Scientist: A phenylalanine sits on a loop of our target, a GIY-YIG nuclease family protein from Gammaproteobacteria. What suits the surface around it?

The target is MKPKKEPMPGFIYIFRNFLNNNLIKVGLSKDPIARKKQLHTTGTELPMTIYHVWHVNNMRLAEQAAHDILRGHRVNNRREFFEIAPLPHFNEFERTNYDVTSEFLYTLTGLIEDGWDYLEIQYREASPKELHDIHYQAK

The starting nanobody, numbered sequentially rather than by antibody convention, is QLQLVESGGGLVQAGGSMRLSCAASGSISDGPWGWHRQAPGKQRELVAAIEYDLTAYDDSVKGRFTISRDNTKNTVYLQMNSLKVEDTAVYYCARENGGSRPQLYWGQGTQVTVSS

Predicted starting complex, target first:
């Protein structure tokens, strides 16, 4: 395994769709709040919520690893969109029930962190205050 | 702690209108408000959501229901017009608790009953 020449610190985010609790977006950003607002204004009127954000020492490597772990969950032709409970492994109740999909999502975040541990990617949780300060204190 | 209090439910004749309100108290992050409903024997389903000036609706209520908010009162509203018997349910407002890996928090619910 050959790490990148230079660190690329930033954030890996999971956004969860408020209208479709089975749909998440997993991506990278230097300002996750700005990214969330952009998705609302430039795309559909689908609200997204911030589910979890990590600060990582290499955004590109961390995102690629997360997408690899979630490859079986990817929505066709949607690069950064994933289903928490994809067909055919889950029934309609499991795919639409908020509490059930939340439990699965918690498990998925653990799998992502396990993969980063294996690849020796440094990560930590990013607090809501940290994200707020980055977004609202930047001019 | 996030606390949500719904009001405005009751009995209404089909074709009628009703307005629900939900006031939040406690610490609040930026994020969407949602209205959900649960009919007897069914699971809770999202009806409408609002974040900033962007709104979204379930197809069954588009054109009949309008979600709005008043940030100065920390309150979200659901205006329900052209009500149908199928709209009968307990209606809940929802917001996320703050922090990492948030979950939706619900109000107590308010019964809406549409009679034919």
């Amino acid at each position: 395994m050959k790490p990148k020449k230079e660190p690329m610190p930033g954030f890996i985010y999971i956004f969860r769709n408020f209208l479709n609790n089975n749909l998440i977006k997993v991506g990278l950003s230097k300002d996750p709040i700005a990214r969330k607002k952009q998705l609302h204004t430039t795309g559909t009127e689908l609200p997204m919520t911030i589910y979890h954000v990590w600060h990582v020492n290499n955004m590109r490597l961390a995102e690629q690893a997360a997408h690899d772990i979630l490859r079986g969950h990817r929505v066709n032709n949607r690069r950064e969109f994933f289903e928490i409970a994809p067909l055919p492994h889950f029934n309609e109740f499991e795919r639409t029930n908020y509490d059930v999909t939340s439990e699965f999502l918690y498990t998925l975040t653990g799998l992502i962190e396990d993969g980063w541990d294996y690849l020796e990617i440094q990560y930590r949780e990013a607090s809501p205050k940290e994200l707020h300060d980055i977004h609202y204190q930047a001019k | 702690q996030l606390q949500l209090v719904e009001s405005g439910g009751g009995l209404v004749q089909a074709g009628g209108s009703m307005r629900l309100s939900c006031a939040a108290s406690g610490s609040i992050s930026d994020g969407p408000w949602g209205w959900h409903r649960q009919a007897p024997g069914k699971q809770r389903e999202l009806v409408a959501a609002i974040e900033y000036d962007l709104t979204a609706y379930d197809d069954s209520v588009k054109g009949r229901f309008t979600i709005s908010r008043d940030n100065t009162k920390n309150t979200v509203y659901l205006q329900m017009n052209s009500l149908k018997v199928e709209d009968t349910a307990v209606y809940y407002c929802a917001r996320e608790n703050g922090g990492s890996r948030p979950q939706l928090y619900w109000g107590q619910g308010t019964q809406v009953t549409v009679s034919s």

Colleague: That is target Phe18. All the structures and outcomes here are computed predictions, untested by experiment. Each mutant is compared with the template, the best design so far.

Scientist: Binder Gly34 grazes Phe18, and binder Glu96 hydrogen-bonds to target Thr49. Does Gly34→Glu/Glu96→Leu make a weaker binder?

Colleague: Yes, far weaker in prediction, with no reliable pose. Charge beside an aromatic ring and a lost hydrogen bond could both contribute.

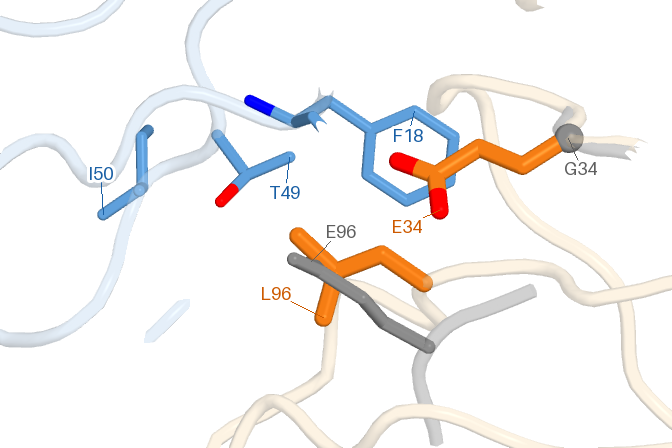
Gly34→Glu/Glu96→Leu overlaid on the template pose near target Phe18 and Thr49, with old side chains gray, new ones orange and target residues blue. The close-ups each come from a single predicted structure, whose polar contacts are dashed; the text counts only contacts that most of the models share.

Scientist: I can only afford improvements. Does Gly31→Lys/Glu51→Arg qualify? Gly31 has no steady partner, while Glu51 salt-bridges target Lys36 and hydrogen-bonds to His40.

Colleague: It doesn't; predicted binding drops sharply, and no clear pose emerges. Arginine probably repels Lys36, though the substitutions aren't separated.

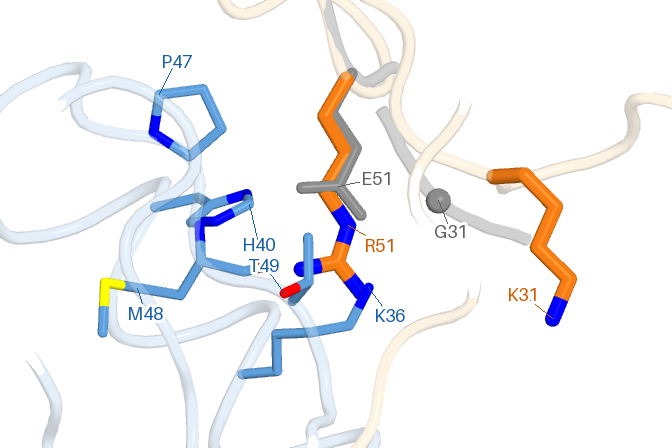
Gly31→Lys/Glu51→Arg overlaid near target Lys36 and His40.

Scientist: Is Glu51→Ser/Pro102→Leu likely to strengthen binding? It replaces that glutamate and a CDR3 proline resting against target Tyr51.

Colleague: No, it probably weakens it greatly. Placement becomes uncertain, perhaps because both the salt bridge and proline's rigidity go.

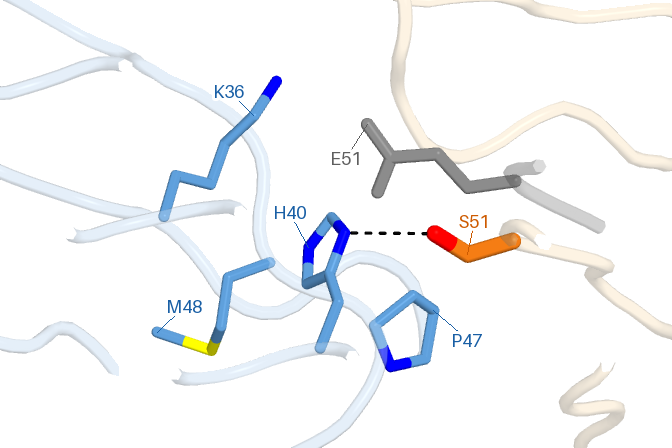
Glu51→Ser near target Lys36 and His40.

Scientist: Binder Arg101 pairs backbones with target Tyr51, lies against His52 and Tyr106, hydrogen-bonds to Thr109 and salt-bridges Glu113. What happens with Arg101→Met/Pro102→Leu?

Colleague: Predicted affinity falls steeply, without a dependable pose. Methionine is long but cannot replace arginine's polar contacts, and losing proline may add to the damage.

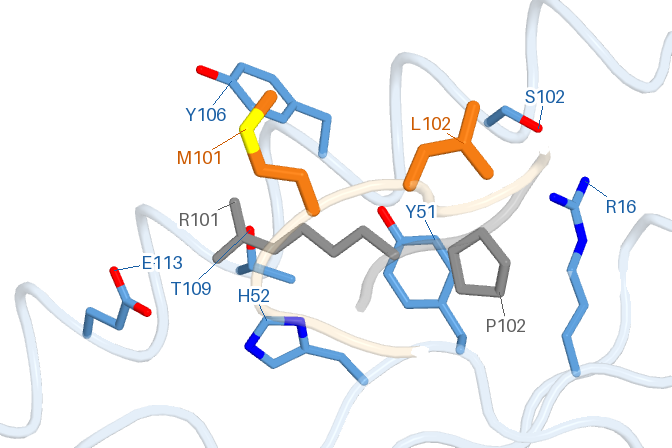
Arg101→Met/Pro102→Leu near target Tyr51, Tyr106 and Glu113.

Scientist: Beside that arginine, Ser100 hydrogen-bonds to target His52 and Glu125. Does Ser100→Lys/Arg101→Gly strengthen or weaken binding?

Colleague: It is predicted to weaken it severely. No convincing complex forms; glycine may loosen the loop while both original side chains' bonds disappear.

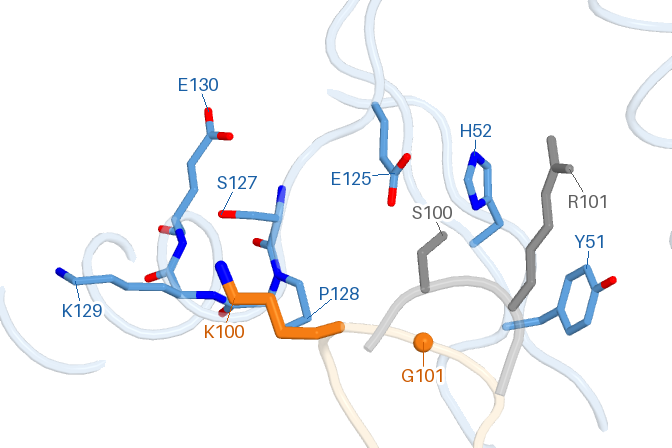
Ser100→Lys/Arg101→Gly overlaid near target His52 and Glu125.

Scientist: Would Trp33→Val/Tyr52→Ile/Arg101→Ile hurt? Besides the arginine, it replaces rings that brush target Phe18 and lean on Lys37, respectively.

Colleague: Yes, it's predicted to hurt badly, leaving the pose unresolved. Losing arginine's network is a plausible cause, but it isn't isolated.

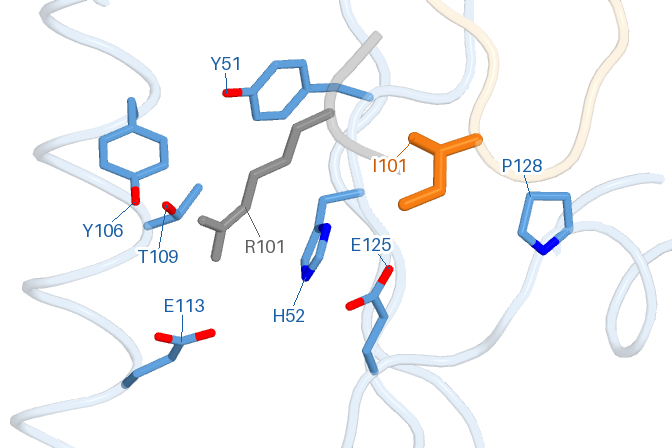
Arg101→Ile overlaid near target Tyr51 and Glu113.

Scientist: Binder Ala56 touches target Leu19. Binder Leu104 contacts target Phe18 and Tyr98, bonding to the latter through its backbone. Is Ala56→Tyr/Leu104→Phe weaker?

Colleague: Yes, weaker as modelled. Tyr56 meets target Pro47, while Phe104 keeps both aromatic neighbours but loses the bond. The added bulk may explain why the pose shifts.

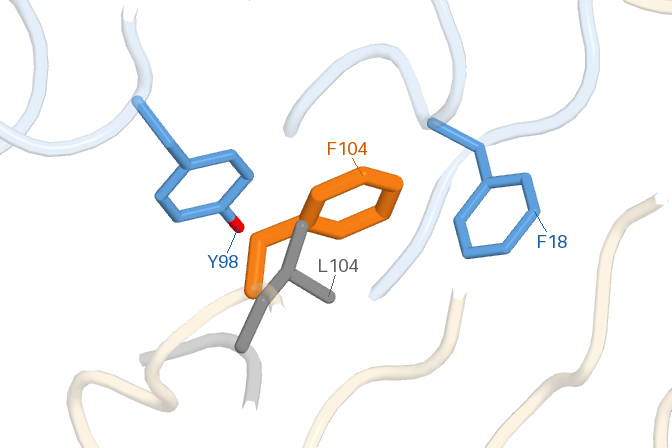
Leu104→Phe near target Phe18 and Tyr98.

Scientist: Binder Pro32 sits against target Phe18, Pro47 and Thr49. Does Pro32→Glu/Arg101→Leu, which also removes the bridge to Glu113, qualify as an improvement?

Colleague: It doesn't; computed binding plunges, with no settled pose. Putting charge on a largely nonpolar patch and removing it opposite Glu113 could both be costly.

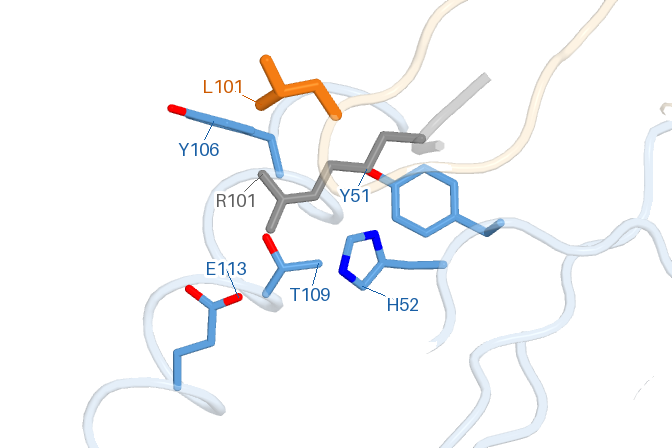
Arg101→Leu near target Tyr106 and Glu113.

Scientist: Is Pro32→Phe alone, on that same patch, likely to strengthen binding?

Colleague: No, it's predicted to be about neutral, so the template stays. Phe32 touches target Phe18 and Thr49. New CDR2 contacts may be offset by hydrogen bonds lost from binder Glu51, Ser100 and Leu104.

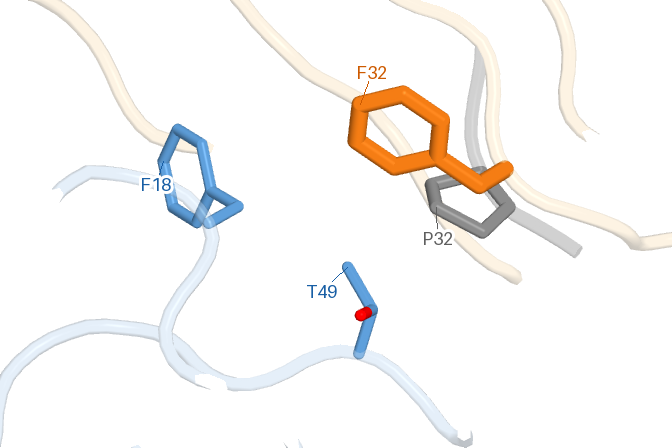
Pro32→Phe near target Phe18 and Thr49, with the template overlaid on the new pose.

Scientist: What happens to affinity with Gly34→Phe, where the CDR1 glycine hardly reaches target Phe18?

Colleague: Predicted affinity rises, and this becomes the template. The ring packs against target Phe18 and Thr49, probably filling space that glycine leaves empty. The pose shifts, drawing binder Pro32 away from Phe18 and Pro47.

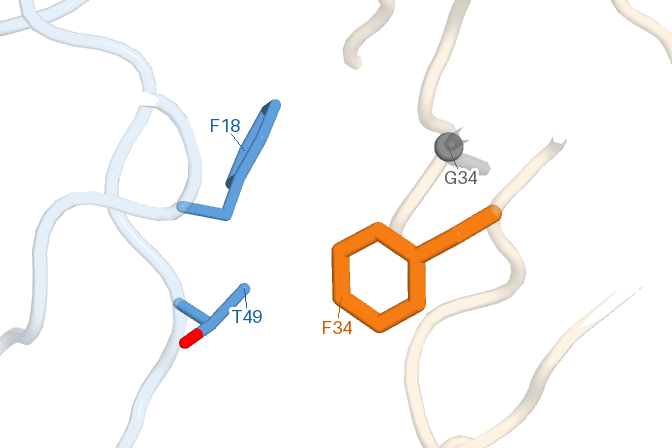
Gly34→Phe near target Phe18 and Thr49.

Scientist: Does Phe34→His, changing the ring against those two residues, make a weaker binder?

Colleague: Yes, it's expected to be weaker. Histidine holds no steady contact, suggesting that a smaller, more polar ring suits this patch less well.

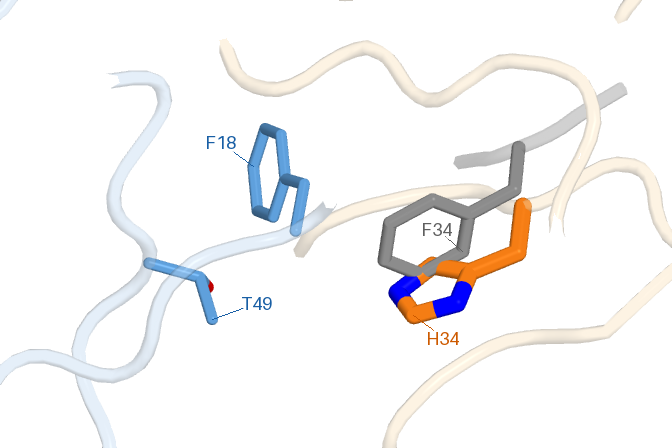
Phe34→His near target Phe18 and Thr49.

Scientist: In this template, binder Glu96 hydrogen-bonds to target Tyr98. Is Glu96→Asp worth my budget?

Colleague: It isn't; modelled binding goes down. Aspartate keeps the charge but finds no lasting partner, presumably because it is one carbon shorter.

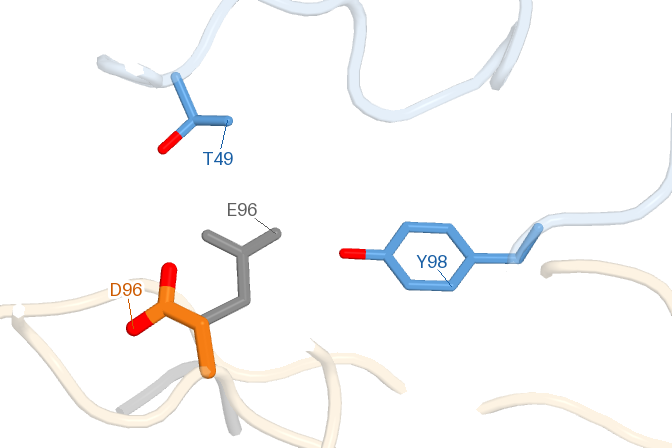
Glu96→Asp near target Thr49 and Tyr98.

Scientist: Is Tyr52→Gly/Leu54→Tyr/Gln103→Arg likely to help? Tyr52 now touches target Ile33, Leu54 meets target Lys36, Lys37 and His40, and Gln103 skims target Tyr98.

Colleague: Yes, predicted binding improves, and all three enter the template. In a shifted pose, Gly52 has no steady contact, Tyr54 meets target Phe18, His40 and Pro47, and Arg103 salt-bridges target Asp99 and touches Ser102. Binder framework Gln43 gains hydrogen bonds to target Thr96 and Asn97. Charge pairing and packing may both help, but no substitution earns sole credit.

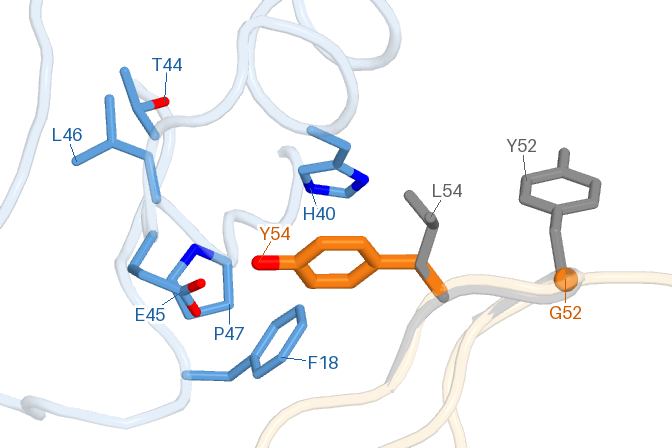
Tyr52→Gly/Leu54→Tyr near target Phe18, His40 and Pro47, with the previous template overlaid on the new pose.

Scientist: What happens with Ala56→Arg/Pro102→Leu? Ala56 lies against target Leu19 and Pro47, and Pro102 against target Tyr51.

Colleague: Computed affinity falls a long way, and no pose is trustworthy. Arginine probably fits that nonpolar spot poorly, though leucine could also disturb CDR3.

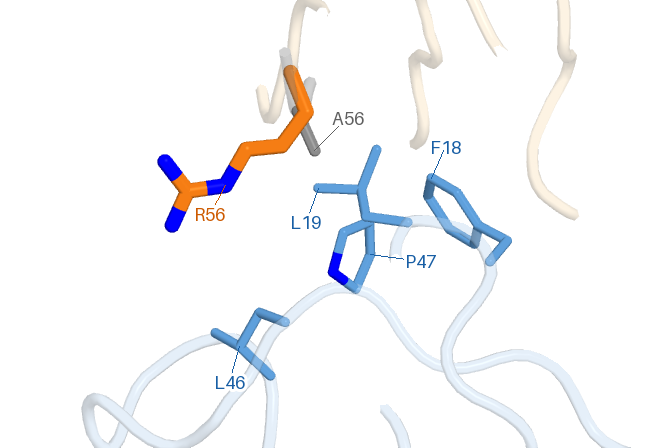
Ala56→Arg near target Leu19 and Pro47.

Scientist: Does Phe34→Gly/Pro102→Ser/Arg103→Lys strengthen or weaken binding? The main target partners there are Phe18, Tyr51 and Asp99, respectively.

Colleague: It is predicted to weaken it greatly. The serine gains a backbone bond to Tyr51, but glycine scarcely reaches Phe18, and lysine only grazes target Tyr98, without a salt bridge. Those losses apparently outweigh the gain.

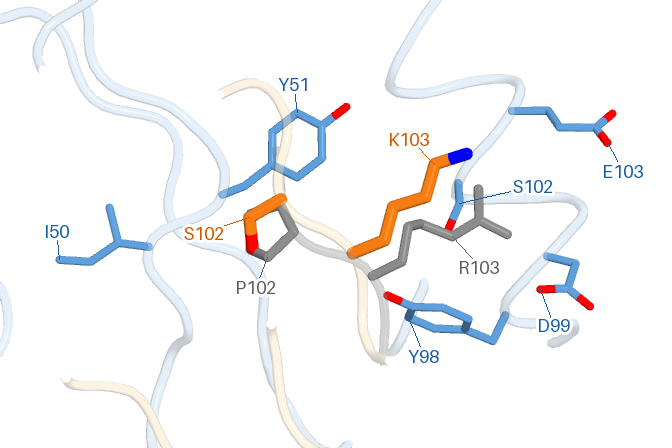
Pro102→Ser/Arg103→Lys near target Tyr51, Tyr98 and Asp99.

Scientist: Would Glu51→Arg/Ser100→Ile hurt? Glu51 still pairs with target Lys36, while Ser100 bonds to target His52 and touches Glu125.

Colleague: Yes, it's predicted to hurt severely, with no credible placement. Arginine would face a like charge, and isoleucine lacks serine's hydroxyl; either might be responsible.

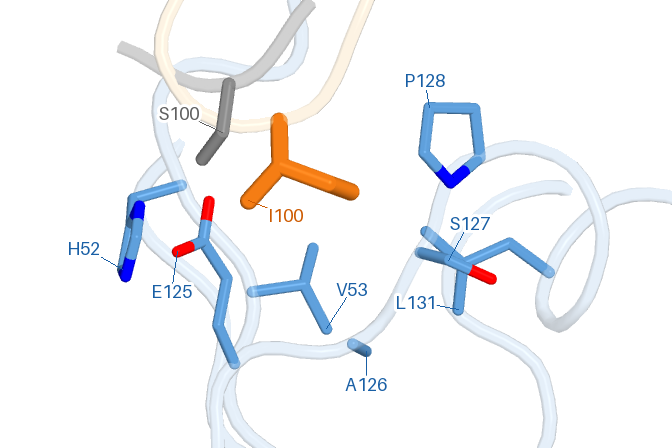
Ser100→Ile near target His52 and Glu125.

Scientist: Binder Pro32 now only brushes target Thr49, and binder Trp33 has no steady contact. Does Pro32→Phe/Trp33→Met make a weaker binder?

Colleague: Not weaker; predicted stronger, in fact, and it becomes the template. Phe32 nestles against target Phe18, His40 and Thr49, while Met33 has no stable partner. Since Pro32→Phe alone is neutral in the starting design, the gain may depend on methionine or the intervening substitutions.

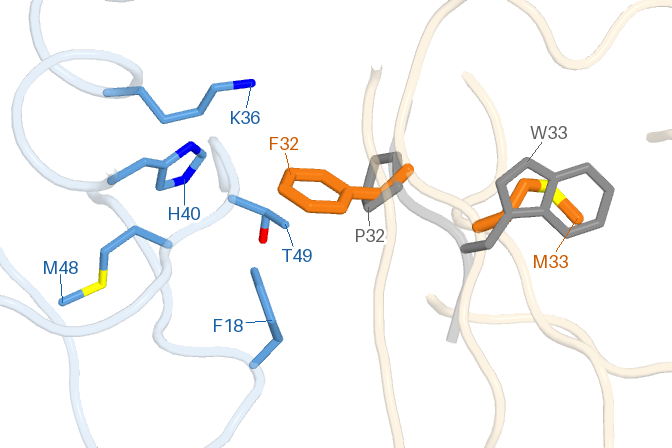
Pro32→Phe/Trp33→Met near target Phe18, His40 and Thr49.

Scientist: Does Ala49→Glu/Ser100→Trp/Arg101→Ile qualify for my budget? Ala49 touches target Phe18, Ser100 bonds to target His52, and Arg101 retains its network around target Tyr51 and Glu113.

Colleague: It doesn't; expected binding drops heavily, leaving no clear pose. Charge beside Phe18, crowding at His52 and the missing arginine are all plausible causes.

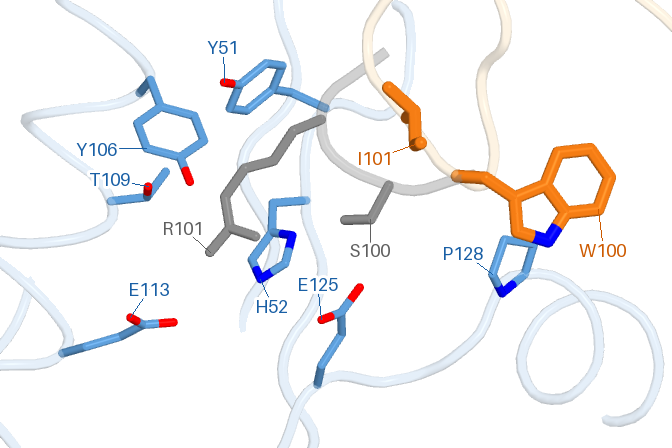
Ser100→Trp/Arg101→Ile overlaid near target Tyr51, His52 and Glu113.

Scientist: Which design comes out best overall?

Colleague: The one carrying Pro32→Phe/Trp33→Met/Gly34→Phe/Tyr52→Gly/Leu54→Tyr/Gln103→Arg. It is predicted to bind far better than the start, with a confidently modelled interface.

Its sequence is QLQLVESGGGLVQAGGSMRLSCAASGSISDGFMFWHRQAPGKQRELVAAIEGDYTAYDDSVKGRFTISRDNTKNTVYLQMNSLKVEDTAVYYCARENGGSRPRLYWGQGTQVTVSS

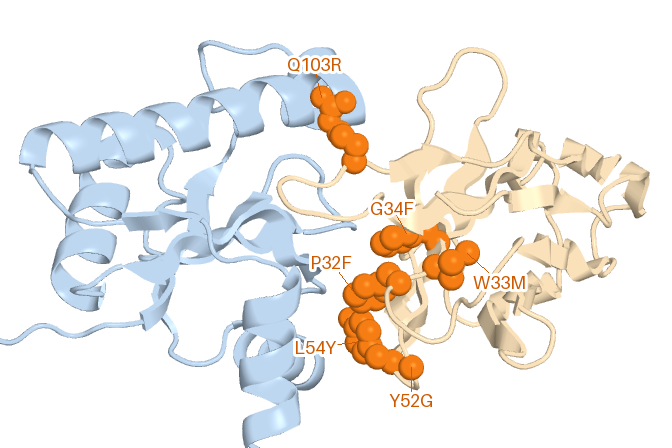
The final complex, with the target pale blue, the binder pale orange and side chains that differ from the start as orange spheres.

Scientist: So what does this target want from a binder?

Colleague: The predictions favor hydrophobic packing around target Phe18, most clearly from binder Phe34, alongside Phe32 and small alanines at 49 and 56. Around that core, they favor binder Glu51 opposite target Lys36, Tyr54 against target His40, glutamate's reach at 96, and Gln43 and Leu104 along target Thr96 to Tyr98. Binder Arg103 faces an acidic helix, pairing with target Glu103 in the final design.

They also favor keeping binder Ser100, Arg101 and Pro102 along the target's Tyr51–His52 strand, with arginine reaching Glu113. Every mutant altering that trio fares far worse, although each carries several substitutions. With the same caution, they argue against charge near Phe18 and against losing the acid at binder position 51. Single substitutions warn against histidine at 34 and aspartate at 96.